Sequence changes in a nanobody against a Mucilaginibacter protein

The target is an AraC-like ligand binding domain-containing protein from Mucilaginibacter.

Target sequence: MNTLTPFNMTELLHNDHYKIATIELAAGTNMPRHFSDCEGFLIVEKGSALLIYPGQTFELSSGSNLSIPPNEHHLIKVIEDFKAYLVLGNKSSVTFPNLS

Starting nanobody, numbered sequentially along the chain: QVQLQESGGGLEQAGDSLRLSCAASGLGRGSPILGWFRQAPGKEREFVAYINEFLNSIYYTNSVKGRFTISRDNAKNTVYLQMNSLKPEDTAVYYCARIVYLETVITADAVDYWGQGTQVTVSS

Co-folded model of the target and the binder:
Amino acid sequence: MNTLTPFNMTELLHNDHYKIATIELAAGTNMPRHFSDCEGFLIVEKGSALLIYPGQTFELSSGSNLSIPPNEHHLIKVIEDFKAYLVLGNKSSVTFPNLS
Amino acid sequence: QVQLQESGGGLEQAGDSLRLSCAASGLGRGSPILGWFRQAPGKEREFVAYINEFLNSIYYTNSVKGRFTISRDNAKNTVYLQMNSLKPEDTAVYYCARIVYLETVITADAVDYWGQGTQVTVSS
């Protein structure tokens, strides 16, 4: 029944130093609580979302860009169909500790 | 159209190994999450494993950790499940699946497309 893929990634680049992908998330979906082992960088192309850390929430919209500190758990709640670019170190791992 | 075609199922003895393959086509643009579920007789489909290669995120249900390994060959658009140290309780129809939701508990509700399934039978 789904006509949208709520969590879709397209890899753009992966070299010996870093990797870049687009992330697309449909309105009303979440990226559940997660963290990376290295600093990441997020650049928002369109849409809107909340980036939620313990004790602090950032509003994301077109043009937002920010670093994602390593080892800090966060989640994303999507308000409007969201597209962003994610830059990670080439060996970075992202953990979703509550998935089972 | 999305098509997921499993292969590699069969009859094995406990302790043996078996490798399942899932050839995927019609996925469109992007890199959706692909994974494996299984259904034992009289039970609901249960999550086994998934892989997101970009994020280096691989998850296994507890009963298969250390025995099963999921991997993906992006050039062939194929996902594999290497099943080692098979047990009779691994007996099930194994389904390749496209997972479209990330939830804290991964259930069949997170799947928008299923393969036809491949039978794995493990005798003691």
């Amino acid at each position: 029944m789904n006509t949208l893929t709520p969590f879709n990634m397209t890899e753009l680049l992966h070299n010996d130093h870093y990797k870049i992908a687009t992330i697309e998330l449909a309105a009303g979906t979440n990226m559940p609580r997660h963290f990376s082992d290295c600093e990441g960088f997020l650049i928002v192309e369109k849409g809107s979302a909340l980036l939620i850390y313990p004790g602090q929430t950032f509003e994301l919209s077109s043009g937002s860009n920010l670093s994602i500190p390593p080892n800090e758990h966060h989640l994303i709640k999507v308000i409007e169909d969201f597209k962003a670019y994610l830059v990670l170190g080439n060996k970075s791992s992202v953990t979703f500790p509550n998935l089972s | 159209q999305v098509q997921l075609q499993e292969s590699g199922g069969g009859l094995e003895q406990a302790g043996d190994s078996l490798r399942l393959s899932c050839a995927a086509s019609g996925l469109g643009r992007g890199s959706p999450i692909l994974g494996w579920f299984r259904q034992a007789p009289g039970k609901e489909r249960e999550f086994v494993a998934y892989i997101n290669e970009f994020l280096n995120s691989i998850y296994y249900t507890n009963s298969v950790k250390g025995r099963f390994t999921i991997s993906r060959d992006n050039a062939k658009n194929t996902v594999y499940l290497q099943m080692n140290s098979l047990k009779p309780e691994d007996t099930a129809v194994y389904y390749c699946a496209r997972i479209v939701y990330l939830e804290t508990v991964i259930t069949a509700d997170a799947v928008d497309y299923w393969g036809q399934g491949t039978q794995v039978t493990v005798s003691s």

Every structure and outcome here is computed rather than measured, reflecting how a prediction model rates each variant's interface.

(1) We begin in the binder's CDR1 with p.Ser31Arg and p.Ile33Leu, and the variant ranks about level with the starting design, which remains our baseline. Arg31 keeps the backbone hydrogen bond to target Met9 and adds one to target Asn8, while Leu33 rests on target Phe7, as isoleucine does.

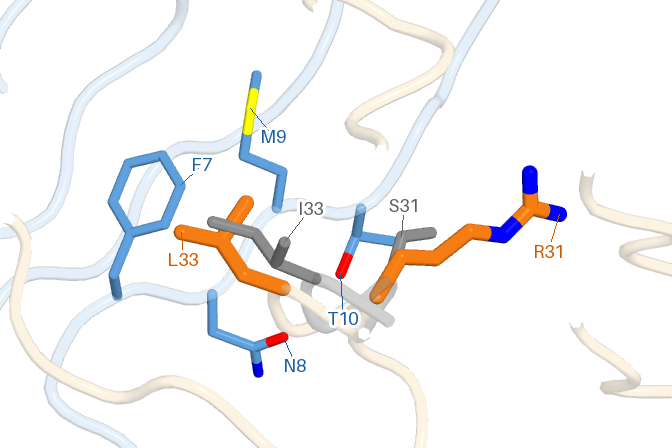
Changes p.Ser31Arg and p.Ile33Leu, with old side chains gray, new ones orange, and target Phe7, Asn8 and Met9 blue. Only one of the repeated predictions is pictured each time, with dashes for its possible hydrogen bonds; the text follows the consensus of the predictions, so the two can differ.

(2) Next come p.Asn52Gln in CDR2 and p.Tyr101Arg in CDR3. The pair is predicted to strengthen binding and enters the baseline. Position 52 still only grazes the target, and Arg101 gives up tyrosine's packing against target Pro6. The gain may be indirect: binder Phe54 now reaches target Leu86 and Leu88, and binder Tyr59 moves its hydrogen bond from target Phe96 to Leu99, although some packing is lost elsewhere.

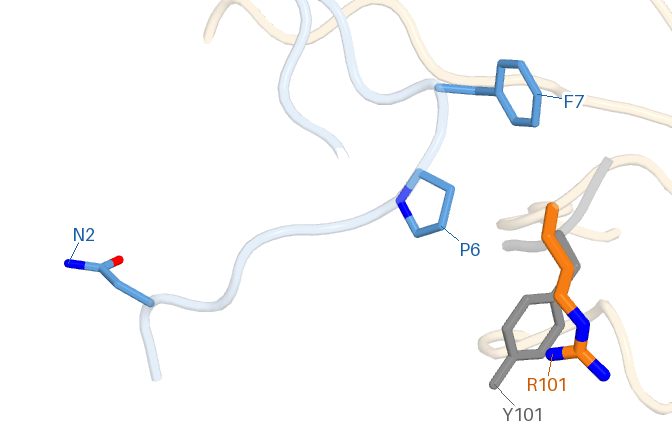
The p.Tyr101Arg change beside target Asn2, Pro6 and Phe7.

(3) With p.Pro32Thr and p.Ile33Met in CDR1 and p.Leu102Asp in CDR3, the variant ranks far worse and is dropped. It cannot be placed reliably on the target. In the baseline, binder Ile33 lies against target Phe7, and binder Leu102 against target Pro32 and Phe96. A carboxylate on that nonpolar patch is a plausible cause, though it is not tested alone.

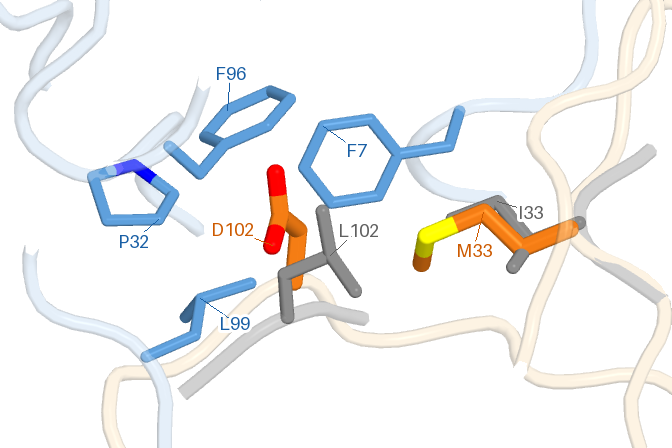
Changes p.Leu102Asp and p.Ile33Met, laid onto the earlier pose near target Phe7, Pro32 and Phe96.

(4) The CDR1 pair p.Ser31Gly and p.Pro32Tyr is disfavored by the calculation, so the baseline stands. Gly31 bonds to the backbone of target Phe7 instead of Met9, and the Tyr32 ring finds little to touch. Adding glycine and removing proline both free the backbone, which may let the loop slip.

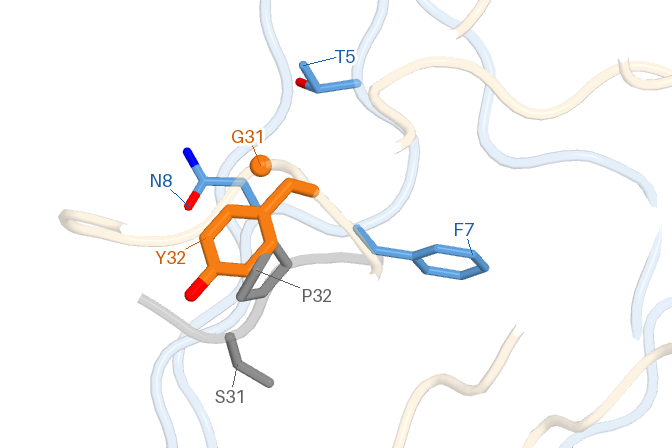
Changes p.Ser31Gly and p.Pro32Tyr near target Phe7 and Asn8, with the old binder laid onto the new pose.

(5) Combining p.Ser31Phe with p.Leu55Phe in CDR2 gives a variant that underperforms in silico and is set aside. Phe55 keeps leucine's contacts with target Met9, Val94 and Phe96, and adds Phe7 and Met31. Binder Phe31 meets target Glu11, which binder Phe54 loses. The extra contacts bring no net benefit, perhaps because the rings displace their neighbors.

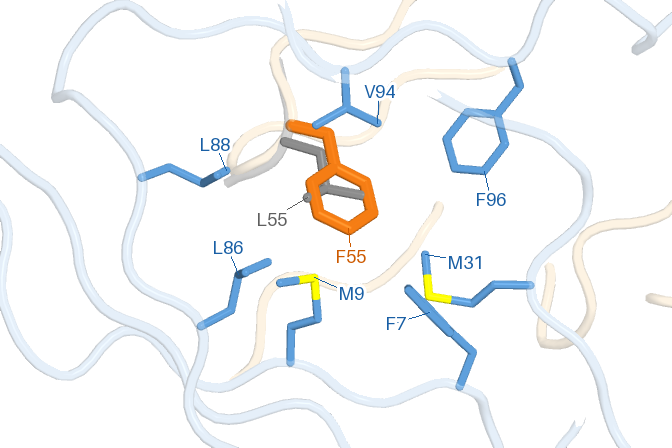
The p.Leu55Phe change among target Phe7, Met9, Met31, Val94 and Phe96.

(6) Now take p.Leu55Val with p.Glu103Tyr in CDR3. These are predicted to weaken binding greatly, and neither is kept. No dependable bound structure emerges. Since baseline Glu103 only brushes target Leu99, suspicion falls on Val55, which may be too short to fill leucine's place.

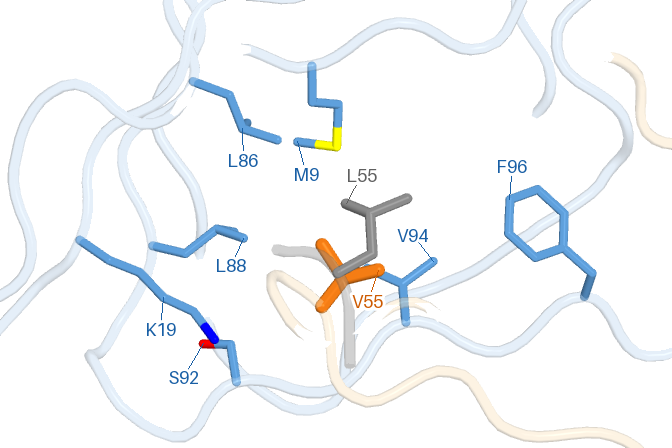
The p.Leu55Val change with target Met9, Val94 and Phe96.

(7) Back in CDR1, p.Gly30Thr and p.Ser31Thr are computed to be favorable, and both join the baseline. Position 30 stays at the fringe of the interface. Thr31 retains the backbone pairing with target Met9 and adds a side-chain hydrogen bond to that residue's backbone, a likely contributor.

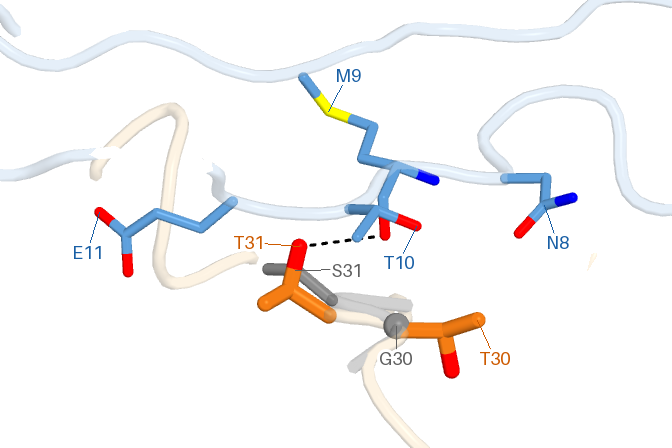
Changes p.Ser31Thr and p.Gly30Thr along target Asn8, Met9 and Thr10.

(8) The variant carrying p.Thr30Trp and p.Gln52Phe ranks worse, leaving the baseline unchanged. Both binder positions go from glancing contact to real packing, Trp30 on target Asn8 and Phe52 on target Phe7 and Met9. However, binder Phe54 leaves target Leu86 and Leu88, and binder Asn56 shifts its hydrogen bond from target Ser93 to Ser92. The added bulk may unseat CDR2.

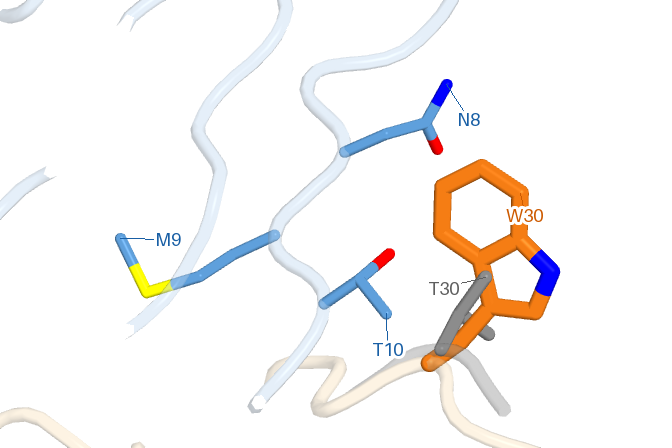
The p.Thr30Trp change beside target Asn8, Met9 and Thr10.

(9) Here p.Thr30Lys accompanies the CDR3 changes p.Val100Leu and p.Asp112Ser. The set is computed to be neutral and is not adopted. Leu100 trades valine's contact with target Thr5 for Pro6 and pairs with the backbone of target Phe7, without evident gain. Lys30 remains peripheral, and position 112 has no stable partner on the target.

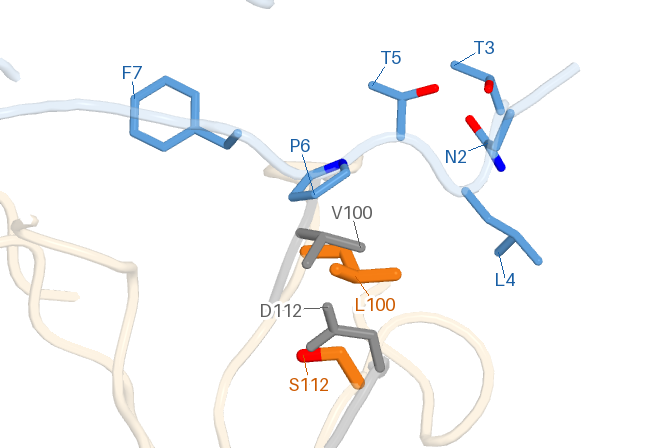
Changes p.Val100Leu and p.Asp112Ser with target Thr5, Pro6 and Phe7.

(10) With p.Ile33Phe and p.Phe54Val, predicted binding is about the same, and we keep the baseline. Val54 holds its backbone hydrogen bond to target Lys19 and still touches target Met9 and Glu11, but loses the ring's wider packing. Binder Phe33 adds target Phe96 to its contact with Phe7. Either that compensates, or the ring at 54 matters less than its contacts suggest.

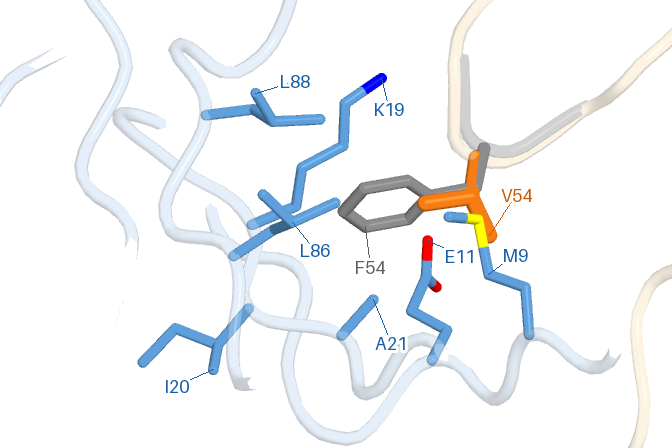
The p.Phe54Val change among target Met9, Glu11, Lys19 and Leu88.

(11) Together, p.Leu55Ile and p.Arg98Lys are computed to be unfavorable and are discarded. Binder position 98, in CDR3, makes no lasting target contact. Ile55 keeps target Met9 and Val94 and also touches Phe96, but binder Phe54 loses target Leu86, and binder Asn56 again switches to target Ser92. Branching close to the backbone may suit position 55 poorly.

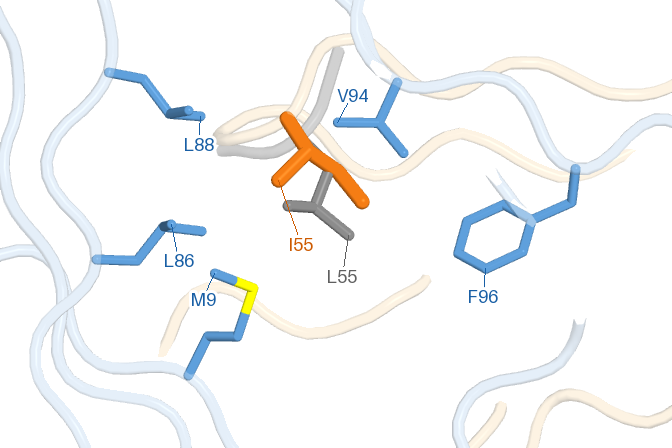
The p.Leu55Ile change with target Met9, Leu86, Val94 and Phe96.

(12) We turn to p.Arg29Lys in CDR1 with p.Asp109Thr and p.Ala110Leu in CDR3. This variant outperforms the baseline in silico and replaces it. Lys29, like arginine, skims target Met9 through Glu11, while Thr109 and Leu110 just reach target Leu4. These faint contacts explain little, though a new hydrogen bond from binder Arg101 to the backbone of target Thr5 may help.

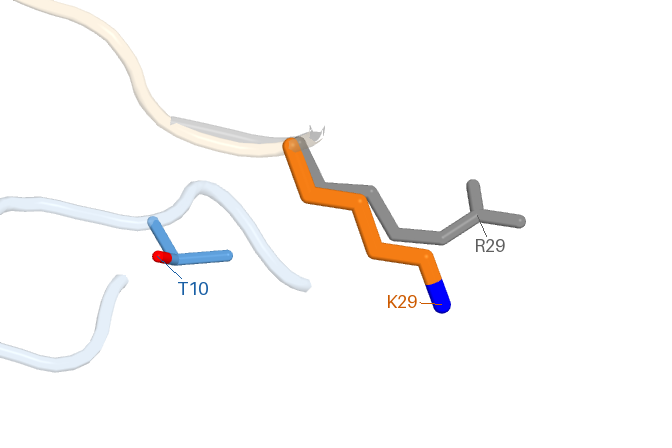
The p.Arg29Lys change near target Thr10.

(13) The neighboring changes p.Phe54Tyr and p.Leu55Trp are strongly disfavored by the calculation and go no further. The bound arrangement is uncertain, so we reason from the baseline, where both side chains lie against target Met9 in largely nonpolar surroundings. A hydroxyl may lack a partner there, and an indole may lack room.

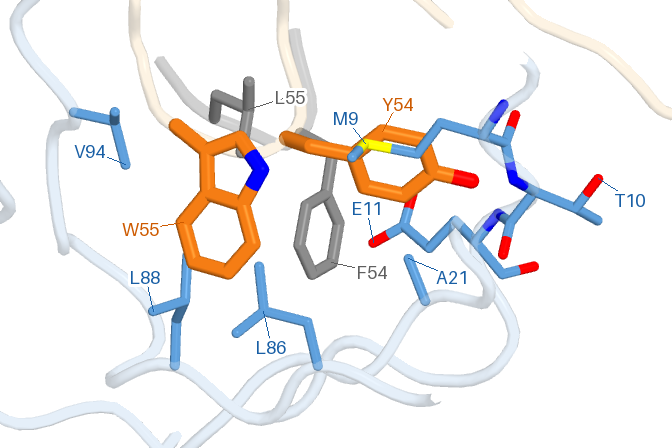
Changes p.Phe54Tyr and p.Leu55Trp, laid onto the earlier pose beside target Met9, Ala21, Leu88 and Val94.

(14) Pairing p.Tyr59Ser in CDR2 with the reversion p.Arg101Tyr is predicted to weaken binding, so the baseline holds. Ser59 loses tyrosine's packing and hydrogen bond with target Leu99, and Tyr101 loses arginine's bond to target Thr5. Either loss could be responsible.

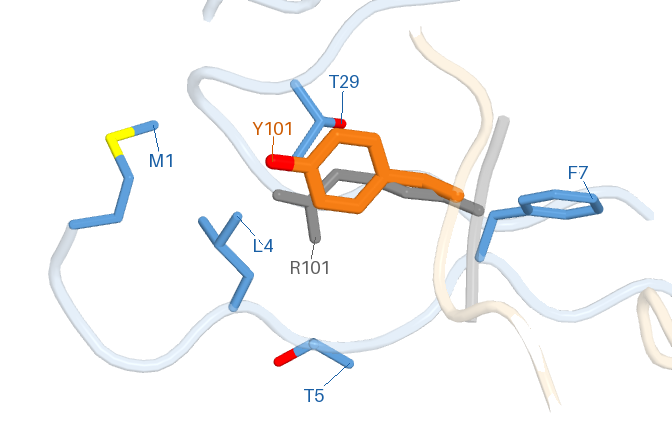
The p.Arg101Tyr change near target Leu4, Thr5 and Phe7.

(15) Each of p.Thr30Ser and p.Ile106Val removes a methyl group. The variant ranks worse and is not retained. Position 30 is marginal either way, but in CDR3, Val106 loses isoleucine's contact with target Leu99 and its backbone pairing with target Ser100, probably the greater cost.

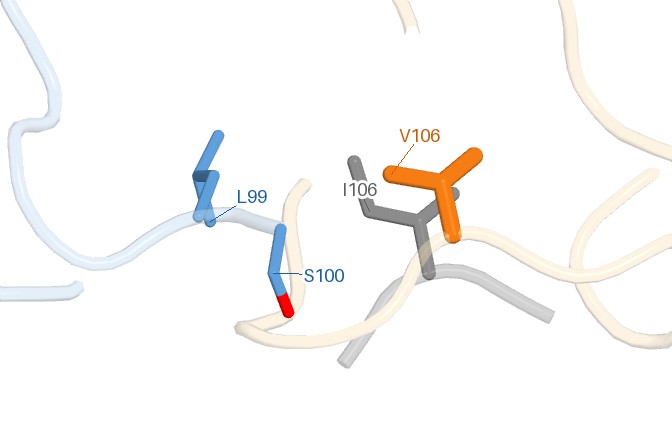
The p.Ile106Val change beside target Leu99 and Ser100.

(16) With p.Thr31Ser and p.Phe54Tyr, the variant underperforms severely in silico, and the baseline stays. It has no trustworthy pose to inspect. Ser31 may forfeit threonine's extra bond to target Met9, but earlier baselines tolerate serine. That points to Tyr54, whose hydroxyl may fit badly where phenylalanine meets target Ala21 and Leu88.

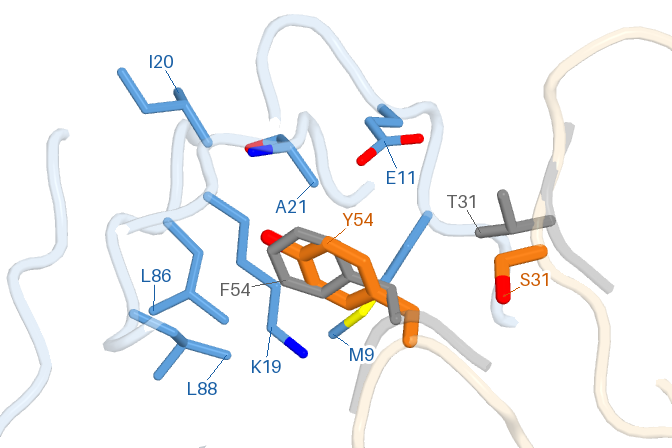
Changes p.Phe54Tyr and p.Thr31Ser with target Met9, Lys19, Ala21 and Leu88.

The best design is therefore variant 12, which ranks far better than the start and has a confidently predicted interface. It carries p.Arg29Lys, p.Gly30Thr, p.Ser31Thr, p.Asn52Gln, p.Tyr101Arg, p.Asp109Thr and p.Ala110Leu.

Final sequence: QVQLQESGGGLEQAGDSLRLSCAASGLGKTTPILGWFRQAPGKEREFVAYIQEFLNSIYYTNSVKGRFTISRDNAKNTVYLQMNSLKPEDTAVYYCARIVRLETVITATLVDYWGQGTQVTVSS

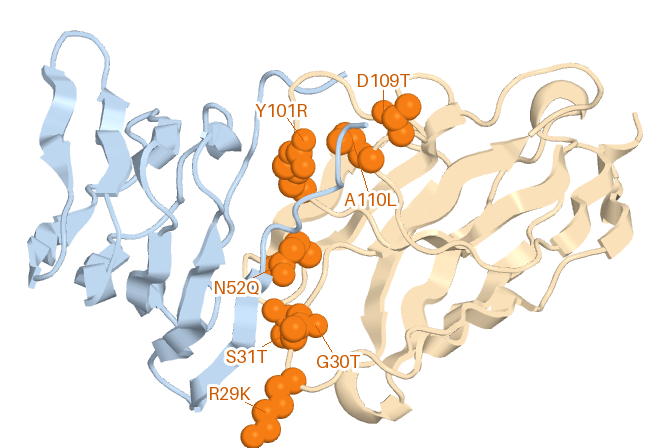
The final complex, with the target pale blue, the binder pale orange and side chains that differ from the start as orange spheres.

So what does this target want? The predictions favor a closely fitted nonpolar CDR2, with binder Phe54 and Leu55 against target Met9 and its surroundings. Around them, they favor hydrogen bonds to the target's backbone: binder Thr31 to target Met9, binder Tyr59 to target Leu99, and binder Arg101 to target Thr5. In CDR3, they favor aliphatic side chains, with Leu102 on target Pro32 and Phe96, and Ile106 on target Leu99.

They disfavor variants with tyrosine at binder position 54, aromatic or beta-branched residues at 55, aspartate at 102, shorter side chains at 59 or 106, or bulky rings at both 30 and 52. Because every variant combines changes, these preferences remain inferences, but added contact alone does not reliably improve predicted binding.